# Nanobody design against bacterial ribosomal silencing factor RsfS

Target sequence: MNIDKLAQAIEVLTDMKARDGKIIEVGPYCSYADYFVVVSATSTVHAQAMSSALRSLANGSANPEGYNTGQWILNDLGDIVVHIFLQETRSYYQFDKLWSHAPTVAIDFTPGQHQDIHKQVLSM

Starting nanobody, numbered sequentially along the chain: EVQLVESGGGLVQTGDSLRLSCAASGSISRILFMAWFRQAPGKQRELVARVFNNGNTNYADFAKVRFTISRDTAKQTVYLQMSSLRPEDTAVYYCAVATMMNVYWGQGTQVTVSS

The predicted pose of the binder on its target:
């Protein structure tokens, strides 16, 4: 588990003005990652900008899957996968409903607020 | 194009059992989970049960005792065994498959439970 990387990813997303963020604990259920971070973007350009801002944390140099459309971008950070959705695409697929009953924590994207990610994840 | 094909719905009486099935028409990679949802008239679609790629399951509270989800990985098929059916189980039942980058929904199958 890389909680420091999770906190770093959330800081980047906060600075980039991401919306409607959630952390989903997926590790008990799949081998691909320990956590999904799910956020909404206001435009395809905003989604692409957030994805680009995460490049320094990325596991590899390839363009993230979905980057060219900006509708749903999958950013592989290793133990953490960041899903960046165009807001209407997230609703269209009913993504949050599909993950109902999984452990989740809402992300506070309020500028200037400190969210204790370690404490919140440990209490999941 | 991948299609989810649902079957097994119908009209039954209180106390009966039904087995729903849902099969993918094409190959799906990177499945995270397969699931059943339901939607009664005037209500929002709600999770019934979910089976993850590693075999772990989630059930809604109303389903924990009476329903069992299972899958056949080789056939890309998910099942819902429903027992002790009640009129309040009347709904359209939808299967769903979630992958890393896609979500597939079936067309729905009607389950009607009469008194």
């Amino acid at each position: 588990m890389n909680i420091d990387k999770l906190a770093q990813a959330i800081e980047v997303l906060t600075d980039m003005k991401a919306r409607d963020g959630k952390i989903i604990e997926v590790g008990p259920y799949c081998s691909y990652a320990d956590y999904f971070v799910v956020v909404s973007a206001t435009s395809t350009v905003h989604a692409q900008a957030m994805s680009s801002a995460l490049r320094s944390l990325a596991n590899g140099s390839a363009n993230p899957e979905g980057y060219n459309t900006g509708q749903w971008i999958l950013n592989d950070l290793g133990d953490i996968v960041v899903h960046i959705f165009l807001q209407e695409t997230r609703s269209y697929y009913q993504f949050d409903k599909l993950w109902s009953h999984a452990p989740t924590v809402a992300i506070d994207f309020t500028p200037g607020q400190h969210q204790d990610i370690h404490k919140q994840v440990l209490s999941m | 194009e991948v299609q989810l094909v649902e079957s097994g719905g119908g009209l039954v009486q209180t106390g009966d059992s039904l087995r729903l099935s849902c099969a993918a028409s094409g190959s799906i990679s990177r499945i995270l989970f397969m699931a059943w949802f339901r939607q009664a008239p005037g209500k929002q679609r709600e999770l019934v049960a979910r089976v993850f790629n590693n075999g772990n399951t989630n059930y809604a509270d109303f389903a924990k005792v009476r329903f069992t989800i299972s899958r056949d990985t080789a056939k890309q098929t998910v099942y819902l065994q429903m027992s002790s059916l009640r009129p309040e189980d009347t709904a359209v039942y939808y299967c769903a498959v979630a992958t890393m980058m896609n979500v597939y929904w079936g067309q729905g199958t009607q389950v009607t439970v009469s008194s």

All structures here are predicted, and every binding outcome is computed from them rather than measured.

## CDR2 and the target loops around Tyr29 and His101

Round 1 makes the mutation F52T in CDR2, where the binder's Phe52 rests against target Tyr29 and Trp99. Predicted binding goes down. The model cannot place the variant reliably, and a small, polar threonine probably covers too little of these aromatic rings.

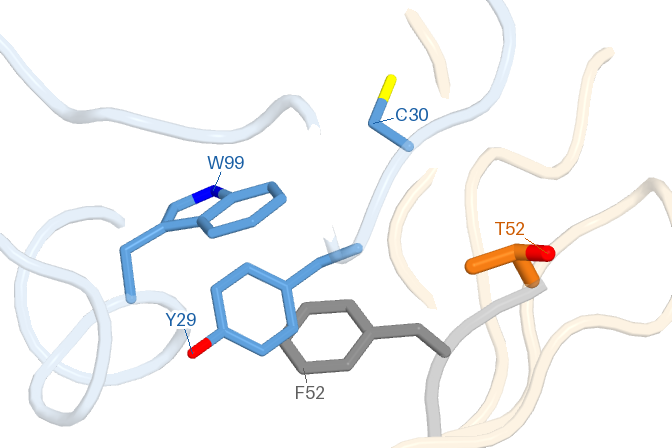
F52T near target Tyr29 and Trp99, with the old side chain gray, the new one orange and target residues blue. Throughout, dashed lines are the polar contacts of just the one model drawn; the discussion ignores those that don't recur across predictions.

Round 2 tries F52V, replacing the same ring between target Tyr29 and Trp99. The computed call is weaker binding than the starting design, still the best design so far. The pose is again uncertain. Valine is nonpolar, so hydrophobicity alone seems unable to replace the ring's reach and flat face.

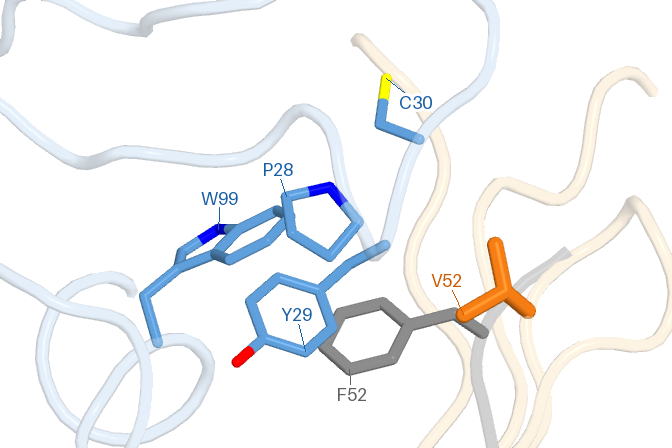
F52V near target Pro28, Tyr29 and Trp99.

Round 3 tests R50V. The binder's Arg50, also in CDR2, hydrogen-bonds to the backbone of target Leu98 and Ser100 and leans on Trp99. From what the model says, R50V likely diminishes binding. No dependable pose emerges, plausibly because valine has no side-chain donors for those backbone carbonyls.

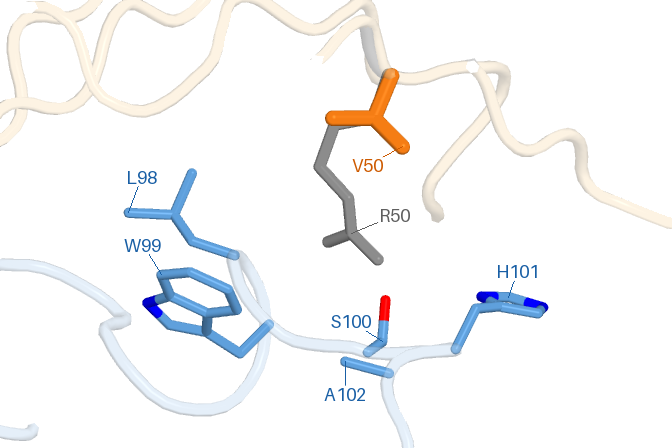
R50V laid onto the earlier design's pose, near target Leu98, Trp99 and Ser100.

Round 4 introduces N58T in CDR2, where the binder's Asn58 only grazes target Tyr29 and His101. The mutation is predicted to help binding and is carried forward. Thr58 settles against target His101, perhaps through its methyl group, although framework Trp105 loses touch with target Gln94.

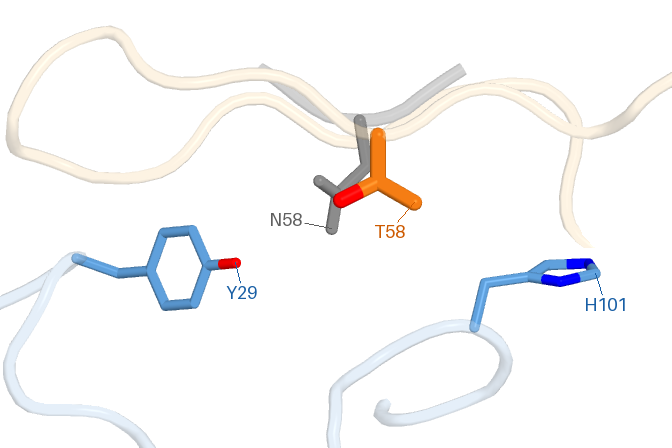
N58T near target Tyr29 and His101.

Round 5 tries R50I, replacing the arginine that bonds to the backbone of target Leu98 and Ser100. Against the target, R50I makes for a worse predicted binder than the best design so far. Its placement is unresolved. Isoleucine offers more bulk than valine but presumably leaves the same hydrogen bonds unmade.

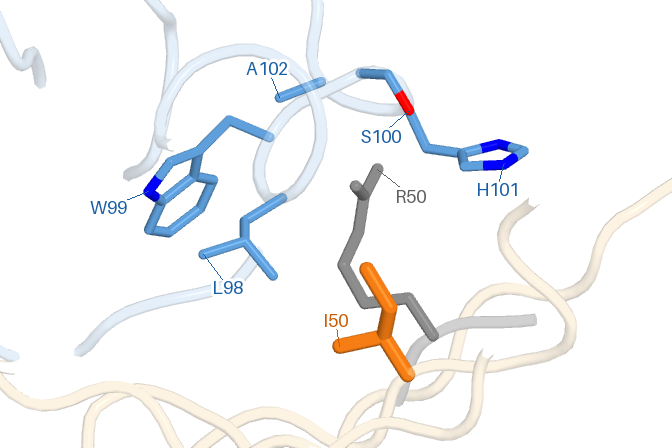
R50I near target Leu98, Trp99 and Ser100.

Round 6 combines T58N with V103I in CDR3. The binder's Thr58 touches target His101, while Val103 nestles among target Trp72, Tyr93 and Leu98. The modelled complex is likely far looser than with the best design so far, and its geometry is uncertain. Since T58N only restores the starting residue, Ile103 may be crowding a snug site, though undoing round 4 could also contribute.

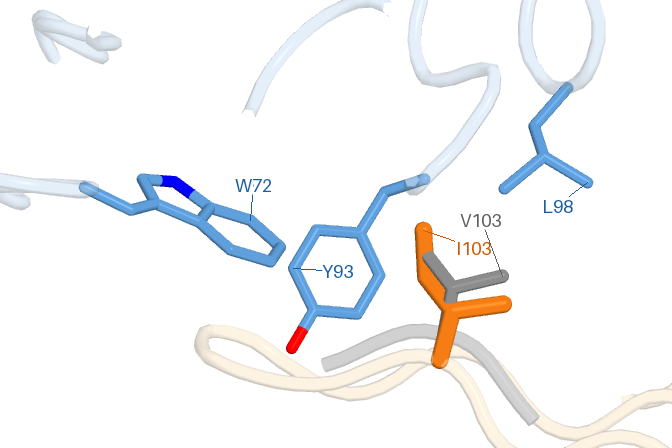
V103I near target Trp72, Tyr93 and Leu98.

Round 7 puts R50D at the binder position that donates hydrogen bonds to target Leu98 and Ser100. Predicted binding goes down sharply, and the model finds no trustworthy arrangement. Like valine and isoleucine, aspartate cannot supply those bonds, and its negative charge may also repel the carbonyl oxygens.

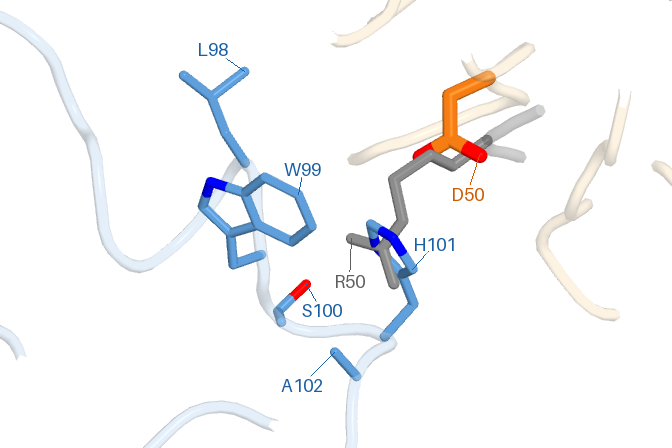
R50D near target Leu98, Ser100 and His101.

## CDR3 and CDR1 around target Trp72 and Tyr32

Round 8 makes N102Q in CDR3, where the binder's Asn102 brushes target Trp72 and Tyr93. The computed call is weaker binding than the best design so far. Gln102 keeps only a faint contact with Trp72, a change too small to explain the result.

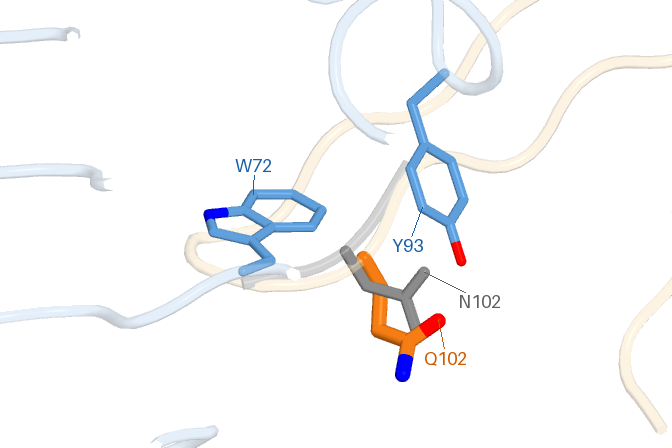
N102Q near target Trp72 and Tyr93.

Round 9 tests R30K in CDR1. The binder's Arg30 forms a salt bridge with target Glu65 and lies against target Tyr32. According to the model, R30K likely diminishes binding, and the pose becomes unreliable. Lysine keeps the charge, so arginine's flat guanidinium group, suited to both carboxylates and aromatic rings, probably matters.

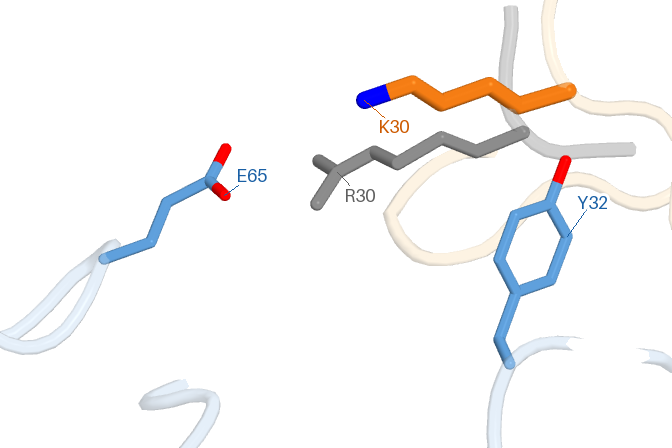
R30K near target Tyr32 and Glu65.

Round 10 introduces M100F in CDR3. The binder's Met100 fills a hydrophobic patch formed by target Tyr32, Phe36, Leu74 and Val81. The mutation is predicted to hurt binding badly. No convincing pose is found, and a rigid ring may be unable to follow contours that flexible methionine fits.

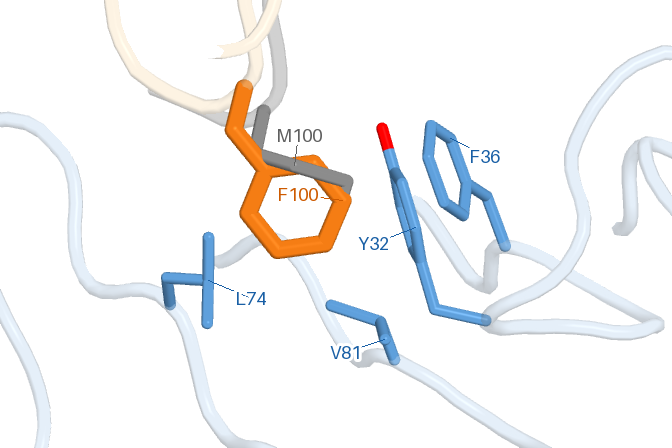
M100F near target Tyr32, Phe36, Leu74 and Val81.

Round 11 tries L32S in CDR1, where the binder's Leu32 contacts target Cys30, Tyr32, Phe36 and Trp99. L32S makes for a far worse predicted binder. The model cannot settle on a placement, probably because small, polar serine leaves this largely aromatic surface poorly covered.

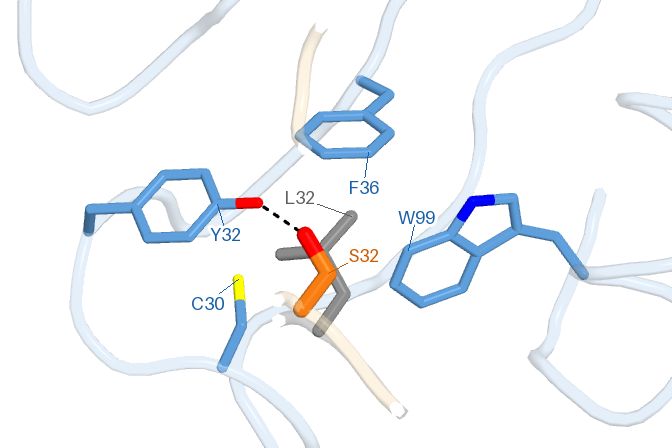
L32S near target Cys30, Tyr32, Phe36 and Trp99.

## CDR2 beside target Tyr29

Round 12 pairs F52L with N53S. The binder's Phe52 meets target Tyr29 and Trp99, while Asn53 just skims Tyr29. The modelled complex is likely much looser than with the best design so far, and its pose is in doubt. Losing the ring would fit rounds 1 and 2, but the two mutations' effects cannot be separated.

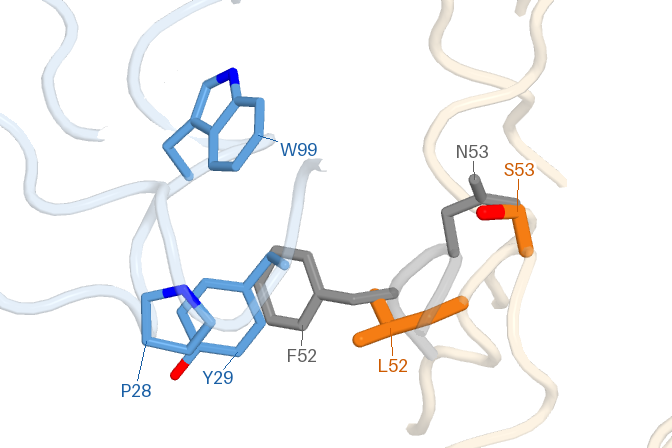
F52L and N53S near target Pro28, Tyr29 and Trp99.

Round 13 makes N53W alone, replacing the binder asparagine that lightly touches target Tyr29. Predicted binding drops steeply, with no reliable pose. That slight contact does not explain the drop; tryptophan may crowd the target loop or distort CDR2.

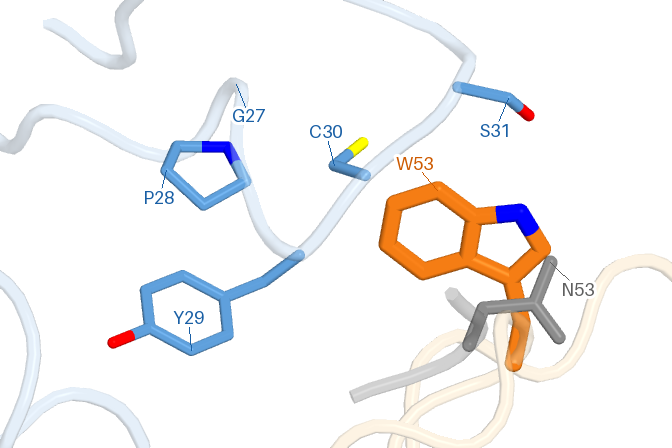
N53W near target Pro28, Tyr29 and Cys30.

## The CDR loops around target Leu98, Tyr29 and Phe36

Round 14 combines T58N with T99S in CDR3. The binder's Thr58 rests on target His101, and Thr99 has no consistent contact with the target. The computed call is improved binding over the best design so far, and both mutations are kept.

Asn58 again only grazes target Tyr29 and His101, Ser99 makes no lasting contact, and framework Arg45 regains a backbone hydrogen bond to target Lys97. This design differs from the start only by T99S, which points to Ser99 as the source of the gain. It may act indirectly, by letting CDR3 sit more comfortably.

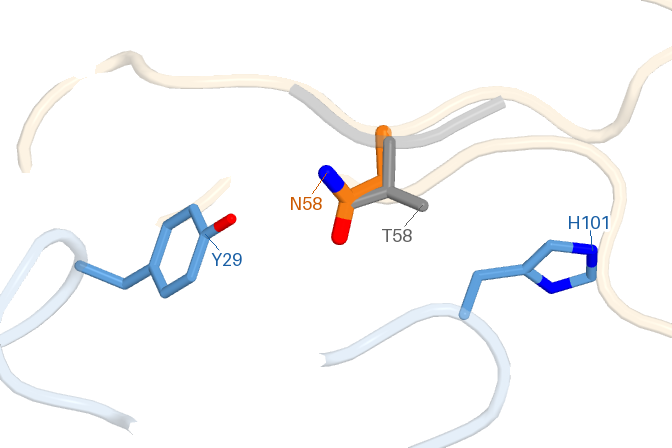
T58N near target Tyr29 and His101.

Round 15 tests A98P in CDR3, where the binder's Ala98 makes no regular target contact. From what the model says, A98P likely enhances binding, and it joins the best design so far. The binder's Pro98 now touches target Leu98. The added nonpolar contact probably helps, and proline may also stiffen the base of the loop.

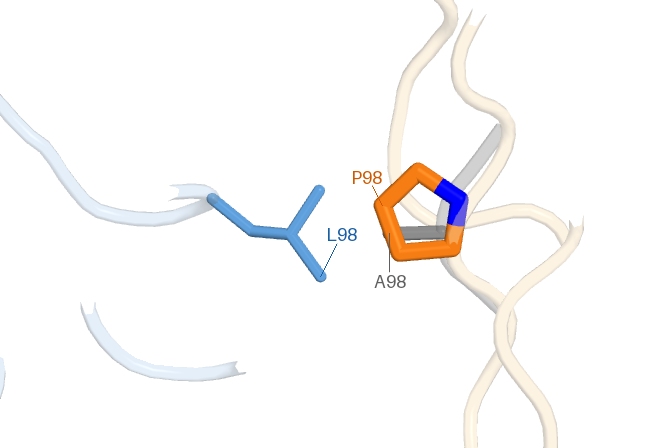
A98P near target Leu98.

Round 16 tries M100F on this updated design, with the binder's Met100 still against target Tyr32, Phe36, Leu74 and Val81. The mutation is predicted to hurt binding. This time there is a defined pose: Phe100 keeps Tyr32, Phe36 and Leu74 but trades Val81 for His83, while binder Asn58 moves against target Tyr29. As in round 10, the ring seems to fit this patch less well than methionine.

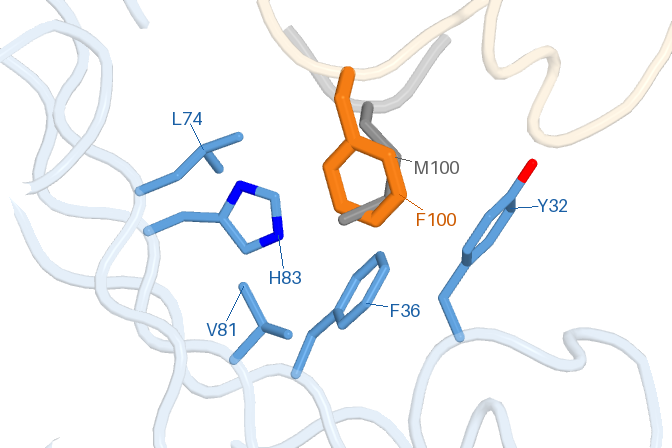
M100F near target Tyr32, Phe36, Leu74, Val81 and His83.

Round 17 introduces N56V in CDR2, where the binder's Asn56 now lies against target Tyr29. N56V makes for a better predicted binder and is carried forward. Val56 has the same partner, so the gain may come from presenting a nonpolar surface to the tyrosine ring in place of a polar amide.

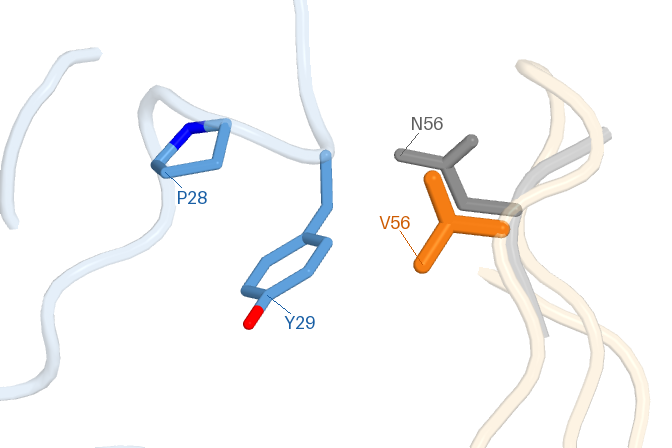
N56V near target Pro28 and Tyr29.

Round 18 makes L32F in CDR1, where the binder's Leu32 now touches target Tyr32 and Phe36. The modelled complex is likely far looser than with the best design so far. Phe32 keeps both partners and reaches target Trp99, but binder Met100 loses target Phe36. Together with L32S, this suggests a site that needs a medium-sized hydrophobe, with a larger one displacing its neighbor.

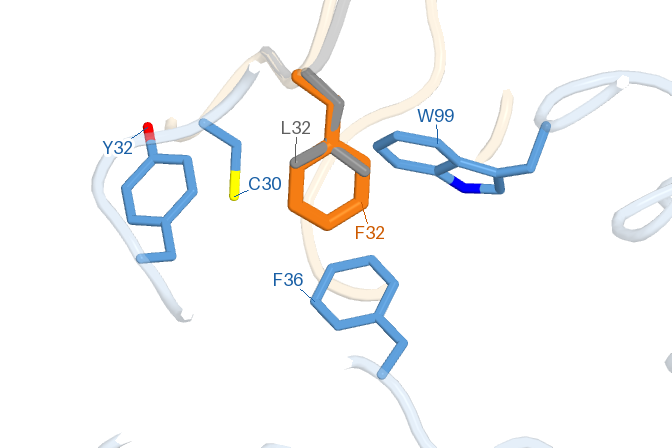
L32F near target Tyr32, Phe36 and Trp99.

## What the target wants from a binder

The best design overall comes from round 17 and differs from the start by N56V, A98P and T99S. It is predicted to bind far better than the starting nanobody, and its interface is modelled with confidence.

Its sequence: EVQLVESGGGLVQTGDSLRLSCAASGSISRILFMAWFRQAPGKQRELVARVFNNGVTNYADFAKVRFTISRDTAKQTVYLQMSSLRPEDTAVYYCAVPSMMNVYWGQGTQVTVSS

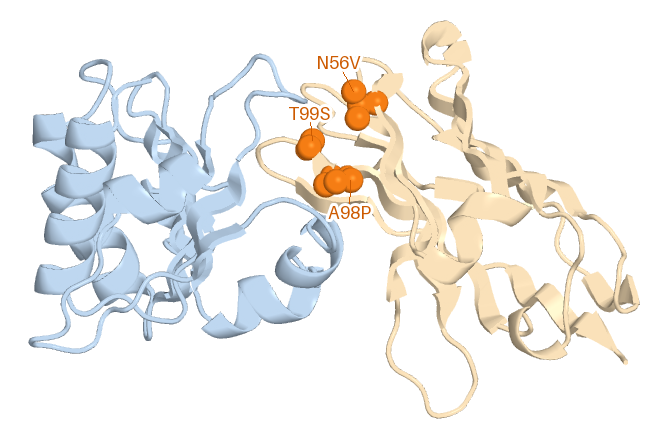
The whole final complex, with the target pale blue, the binder pale orange and side chains that differ from the start as orange spheres.

The predictions favor closely fitted hydrophobic side chains: binder Leu32 and Met100 on the patch around target Tyr32 and Phe36, and the aromatic Phe52 against target Tyr29 and Trp99. Binder Val103 sits among target Trp72, Tyr93 and Leu98, though its only replacement comes paired with another mutation. Binder Phe33, Phe37 and Trp105 also surround target Leu98, and Met101 covers target Trp72 and Leu74, but these positions are untested.

The favored polar anchors are arginines. Binder Arg50 donates hydrogen bonds to the backbone of target Leu98 and Ser100, and binder Arg30 pairs with target Glu65, where even lysine falls short in the model.

Predicted gains come from positions with few or no contacts at the outset: binder Val56 against target Tyr29, Pro98 against target Leu98, and Ser99 within CDR3. Thr58 helps the starting design in the model but is not needed in the best one. The predictions argue against shrinking binder Phe52, replacing either arginine, putting serine at position 32, placing phenylalanine at 32 or 100, or enlarging the lightly engaged Asn53 and Asn102.